Client: The target is a thioredoxin family protein from Acidobacteriaceae, or possibly one domain of it: MKVDVLYFKGCPNHMPAVEQVREALRTEGVEASVNEVEITDPVMAQELSFLGSPTIRVNGLDVEPEARGVQSFGFGCRTYTDINGRRSGLPSLASIRTAARESMQP

The starting design is a 91-residue minibinder: SLSREEVDAALVEVYRLLEEARAAEGLSAEDREKYRLLREYVRLKREEVRERLRRIRAGELGGSDADEERFYESSLNFLEMVEAQLREILQ

In silico complex, binder last:
Amino acid sequence: MKVDVLYFKGCPNHMPAVEQVREALRTEGVEASVNEVEITDPVMAQELSFLGSPTIRVNGLDVEPEARGVQSFGFGCRTYTDINGRRSGLPSLASIRTAARESMQP
Amino acid sequence: SLSREEVDAALVEVYRLLEEARAAEGLSAEDREKYRLLREYVRLKREEVRERLRRIRAGELGGSDADEERFYESSLNFLEMVEAQLREILQ
């Protein structure tokens, strides 16, 4: 399993996102590589389909299902909406755990 | 109101200058004035993006509203973060 954390340098949610990913993987008992990918400019943001910092992908699939068809790539700060409608700069722990579990299933 | 291209261009320049400010180990009076002016520019762009976002949410602009809302919201949050970091650097 591969988890990518895409971010821009100086994003206050970069390390909290990495910590939350590691917590989710530990809780699920899943072995994965966690890769931190720095986005340095808007061209790179377009090339990597970056939806803002942080973006989290499990085996290439965004942890937010509603984001998987979104084309608003850009150099910005991402907002996640959980099942209860709350908005945050981080995905919920539950969202990351669900993505990890679903990625374990063929 | 700002187009996506104008926002992208503004964020590139703002990010480059923020990285420069963060890398500095001390600020001269000239640098402080430079970054004070940058902070004011960021505040102005933030208000422009905020107004565009308000109009999108109110249904006052046409087009792909969901993708545009995400784009301008992401850009607004970035500009707010930059303003806060510049404030800390300049205090």

Where do they meet?

Consultant: Mostly on the target's loops. Target F8, P12, F75, G76 and C77 offer nonpolar surface and exposed backbone, with K9, P42, V70, T79 and R87 around them. The binder starts out touching this site through helices 1 and 3. Every structure and binding outcome here comes from computation, and none from measurement.

Client: As a first step, how does F78V look for binding?

Consultant: Poor; predicted binding deteriorates sharply. Binder F78, on helix 3, rests against target F8, F75, G76 and C77. With valine there is no reliable pose, probably because its short side chain cannot fill the space the ring occupies.

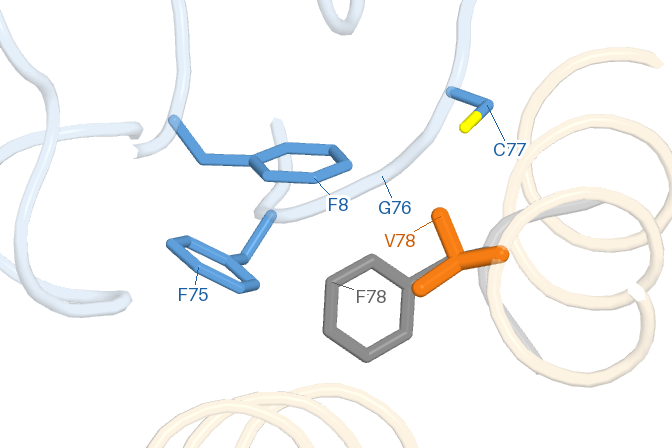
Binder F78V by target F8, F75, G76 and C77, with the old side chain gray, the new one orange and target residues blue. Only one of the repeated predictions is pictured each time, with dashes for its possible hydrogen bonds; the discussion ignores those that don't recur across predictions.

Client: Rate R4E+Y15K as positive, negative or null for affinity.

Consultant: Strongly negative in the prediction, and the complex can no longer be placed with confidence. Binder R4 only grazes target Q71 and S72, while Y15, on helix 1, lies against target F8 and F75 and hydrogen-bonds to the K9 backbone. A charge beside those rings may be costly, but the two mutations are not separated.

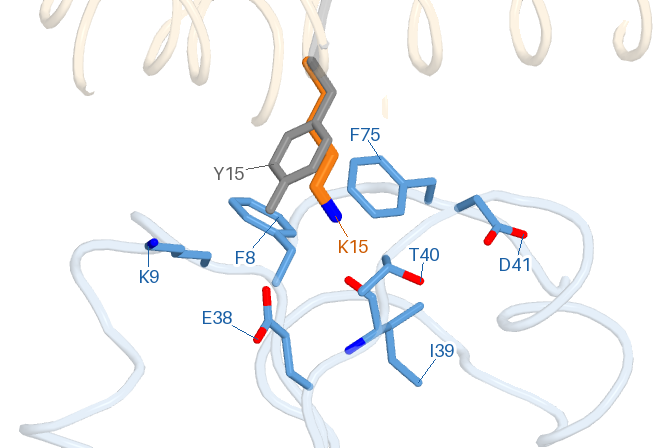
Y15K, laid onto the earlier pose, near target F8, K9 and F75.

Client: What is the expected affinity change for D67E?

Consultant: None to speak of. This helix 3 residue keeps touching target V70, and the longer glutamate also reaches Q71 and hydrogen-bonds to its backbone. Added contacts need not pay off.

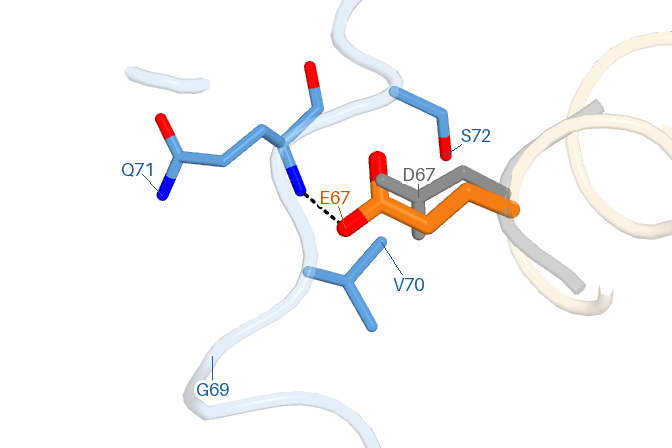
D67E beside target V70, Q71 and S72.

Client: In the model, does Y15F+R70M tighten or loosen the complex?

Consultant: Neither; the modelled complex is about as tight as before. Binder F15 still covers target F8 and F75 but lacks the hydroxyl for the K9 hydrogen bond. On helix 3, M70 gives up a salt bridge to target E64, escapes the like charge of R78, and nestles against L51, V70 and R78. Gains and losses may cancel.

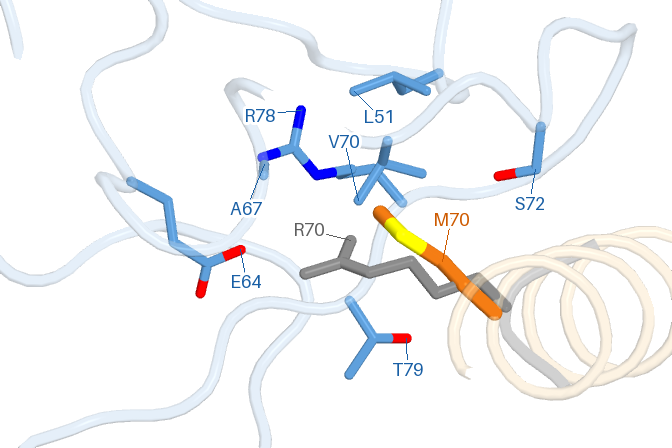
R70M among target L51, E64, V70 and R78.

Client: Give a verdict on E73I+M81T: tighter, looser or the same?

Consultant: Looser, by prediction. Both are on helix 3. Binder I73 cannot keep the salt bridge to target R87, and the shorter T81 retains target P12 but loses F8. A new hydrogen bond from binder Y15 to target E38 evidently does not compensate. Either mutation could be responsible.

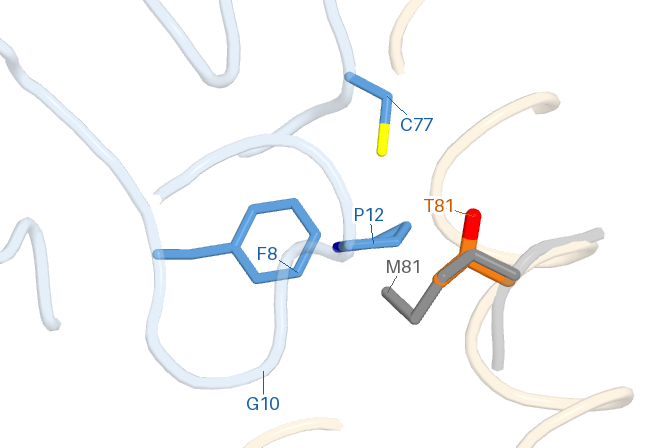
M81T near target F8 and P12.

Client: How does Y15A+R70Y look?

Consultant: Unremarkable, with predicted binding about unchanged. Binder A15 touches only target F75. Binder Y70 loses the salt bridge to target E64, but leans on L51 and V70 and hydrogen-bonds to R78. Binder D8 also picks up target P42, G74 and the F75 backbone. The ring at 15 seems dispensable, at least in this company.

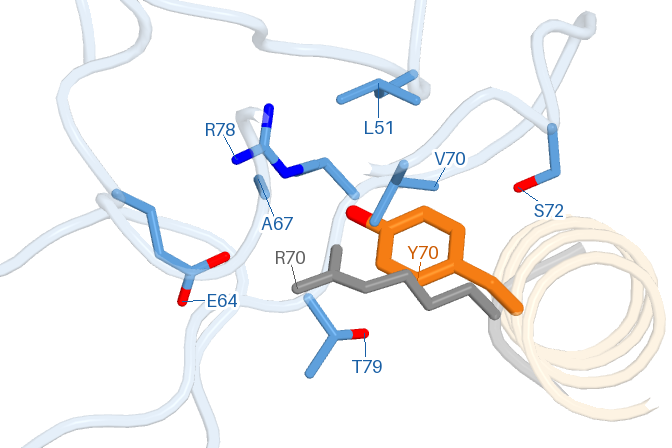
R70Y among target L51, E64, V70 and R78.

Client: Positive, negative or null for Y15E+R70K?

Consultant: Most likely very negative, with no dependable pose predicted. Lysine preserves the charge at binder 70, where bigger changes have been tolerated, so suspicion falls on E15. Both charged replacements at 15 accompany a collapse, and neither nonpolar one does. I infer that charge sits badly by target F8 and F75, though no variant isolates it.

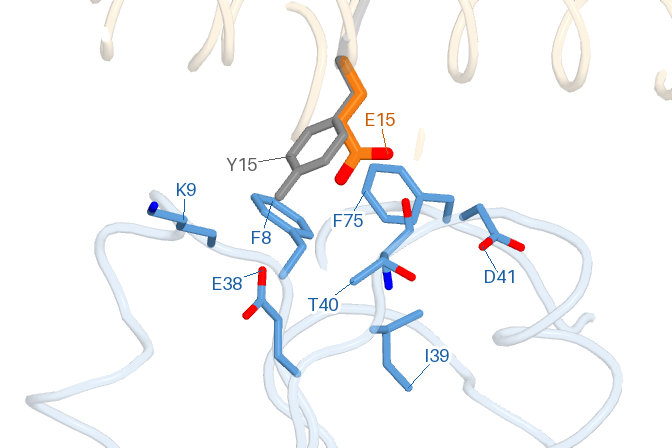
Y15E, laid onto the earlier pose, near target F8, K9, E38 and F75.

Client: What affinity change is expected from V14I?

Consultant: Essentially none. Neither side chain at this helix 1 position holds a lasting contact with the target. Binder F71 newly touches target S72, to no apparent benefit.

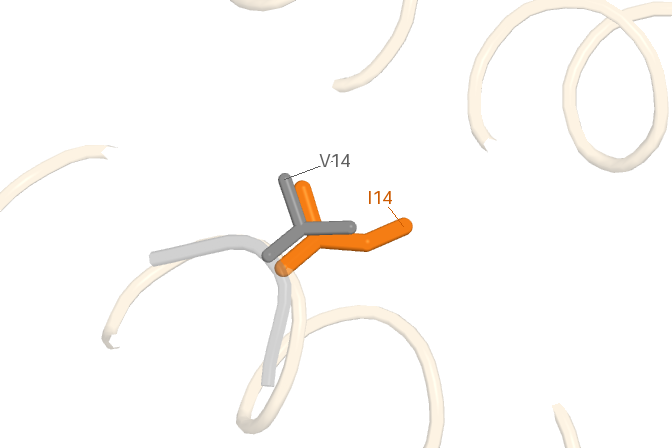
V14I, with no target residue close enough to draw.

Client: Does D8I+R22W tighten or loosen the modelled complex?

Consultant: It loosens it greatly, leaving no trustworthy pose. On helix 1, binder D8 only brushes target P42, and R22 brushes K9 and G10. Both charges become hydrophobic side chains, one very bulky, but such faint contacts do not explain so large a loss.

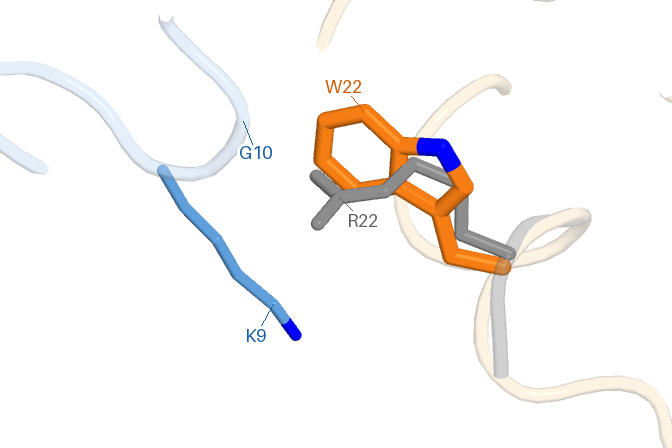
R22W beside target K9 and G10.

Client: Your verdict on L11F+Q85I?

Consultant: Looser in the model. On helix 1, binder F11 presses on target F75, which leucine hardly reaches, and binder D8 gains a hydrogen bond to that residue's backbone. On helix 3, however, I85 cannot replace glutamine's hydrogen bond to the target G10 backbone. That loss may outweigh the gains.

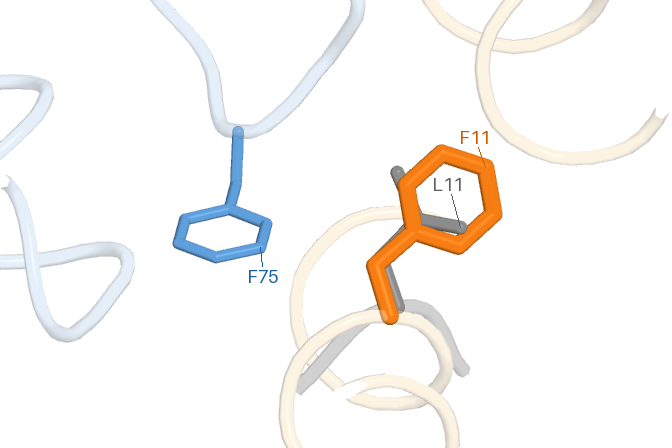
L11F beside target F75.

Client: How does E83I look for binding?

Consultant: Very promising: predicted binding improves greatly, and this becomes the baseline. Position 83, on helix 3, has no stable target contact before or after, yet the pose shifts. Binder V12 leaves target P42, and Y15 leaves F8 and the K9 backbone. Helix 2 takes over: binder Y41 meets target F8 and hydrogen-bonds to that same backbone, while L37 rests on K9. Isoleucine may alter how the binder's helices pack, but the contacts do not reveal the cause.

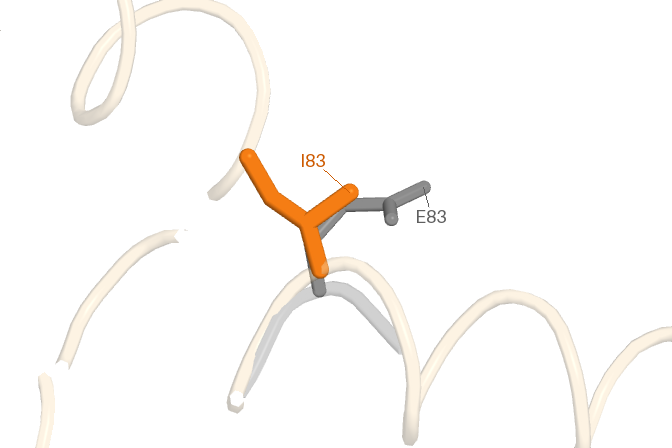
E83I, with no target residue within drawing range.

Client: Rate L44V+M81F against that baseline.

Consultant: Heavily negative, the model says. On helix 2, binder L44 lies against target D41 and P42, and valine loses both. Binder F81 keeps target F8 and P12 but drops C77. The pose reverts, with binder V12 and Y15 engaged in place of L37 and Y41. Leucine's reach may help hold helix 2 down, though F81 could share the blame.

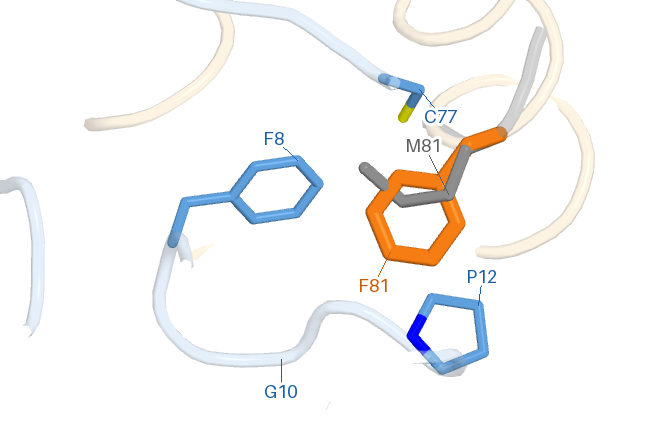
M81F near target F8, P12 and C77.

Client: What is the expected change for F78Y?

Consultant: A large decrease in affinity, with no credible pose. Tyrosine adds just a hydroxyl to the binder ring that sits against target F8, F75, G76 and C77. Taken with the valine result, this suggests a snug nonpolar site that accepts neither a smaller side chain nor a polar tip.

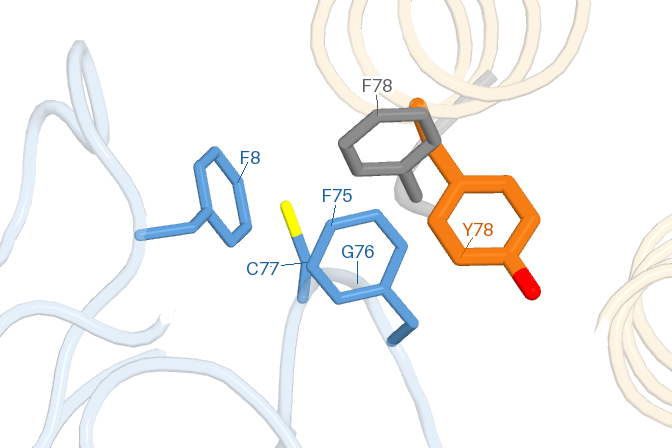
F78Y against target F8, F75, G76 and C77.

Client: In the model, does R36E+N77F tighten or loosen the complex?

Consultant: It tightens it, and both mutations join the baseline. On helix 3, binder 77 trades a hydrogen bond to target T79 for a ring lying on C77 and T79, plausibly extending the nonpolar patch beside binder F78. Position 36, on helix 2, makes no persistent target contact either way, but its charge reversal may still contribute.

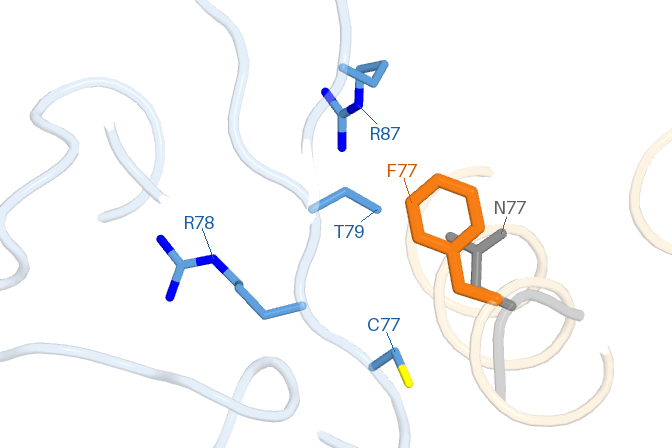
N77F near target C77, R78, T79 and R87.

Client: Tighter, looser or the same for Y41H?

Consultant: Predicted to be much looser. Binder Y41 touches target F8, K9 and F75 and hydrogen-bonds to the K9 backbone; histidine maintains none of this. Binder L37 and L44 also let go, and V12 and Y15 return as the pose shifts. Tyrosine's longer ring and hydroxyl appear to anchor helix 2.

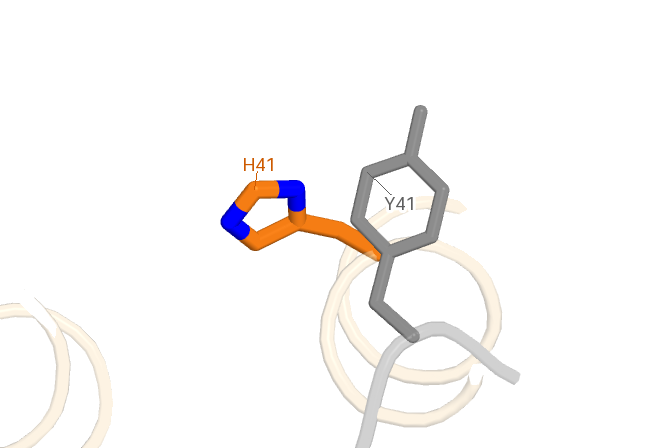
Y41H, with the old binder laid onto the new pose and no target residue near enough to draw.

Client: How does V14A+M81E look?

Consultant: Promising: computed binding improves, and the pair enters the baseline. Binder 14 still has no firm target contact, and E81 keeps target P12 while losing F8. Binder D67 gains target S72, and R70 loses both its salt bridge to target E64 and its unfavorable closeness to R78. These changes do not clearly explain the gain or assign it to either mutation.

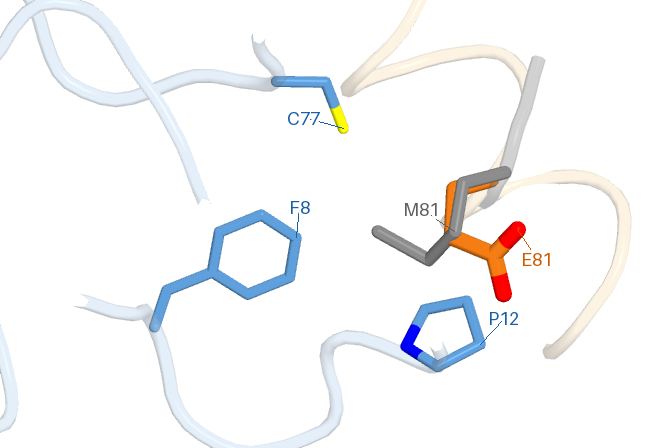
M81E near target F8, P12 and C77.

Client: Rate E81W for affinity.

Consultant: Null, most likely, in the prediction. Binder W81 spreads over target F8, G10 and P12, where glutamate touches only P12. Meanwhile binder Y41 stops packing against target K9, and Q85 loses its hydrogen bond to the G10 backbone. The big ring seems to cost its neighbors what it gains, so E81 stays.

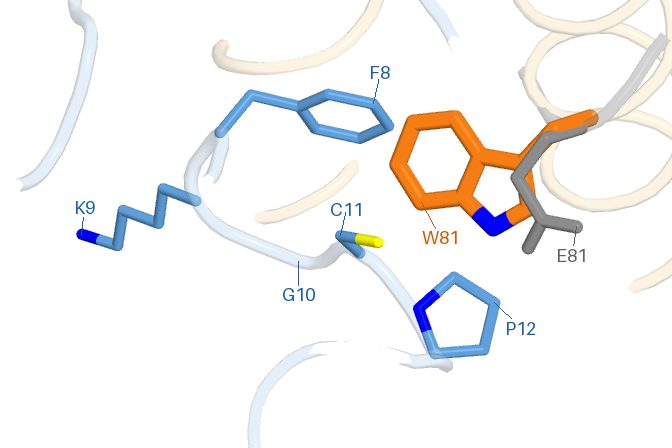
E81W near target F8, G10 and P12.

Client: Which design comes out best overall?

Consultant: The one carrying V14A+R36E+N77F+M81E+E83I, with a confidently modelled interface and far better predicted binding than the start: SLSREEVDAALVEAYRLLEEARAAEGLSAEDREKYELLREYVRLKREEVRERLRRIRAGELGGSDADEERFYESSLFFLEEVIAQLREILQ

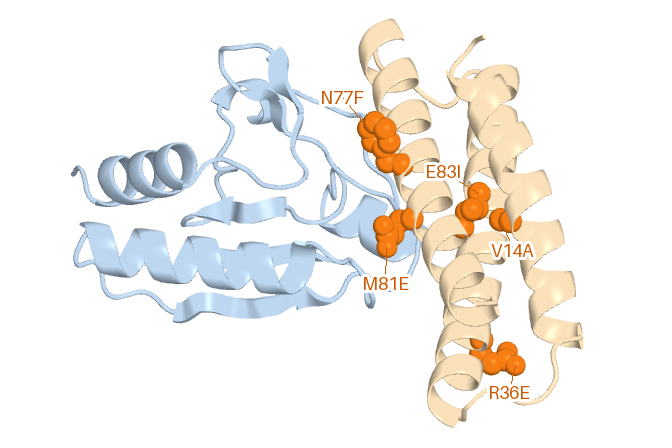
The final complex, with the target pale blue, the binder pale orange and side chains that differ from the start as orange spheres.

Client: So what does this target want from a binder?

Consultant: The predictions favor aromatic cover for target F8 and F75 through C77, together with hydrogen bonds to exposed loop backbone. The clearest needs are phenylalanine at binder 78 and, once helix 2 is engaged, tyrosine at 41. With less certainty, they favor phenylalanine at 77 and leucine at 44, with L37 against target K9. Isoleucine at 83 helps indirectly.

Around that core, the favored design has binder E73 paired with target R87. Binder Q85 hydrogen-bonds to the target backbone at G10, S74 at C77, D67 at Q71, and K45 and E48 at F75, although none is shown individually to be essential. Binder 67, 70 and 81 allow some variety, and extra contacts there bring no clear reward.

The predictions argue against shrinking F78 or giving it a hydroxyl, and against histidine at 41. Paired mutations also caution against shortening L44, making 73 or 85 nonpolar, combining hydrophobic replacements at 8 and 22, or placing a charge at 15 while it faces the target's aromatic rings.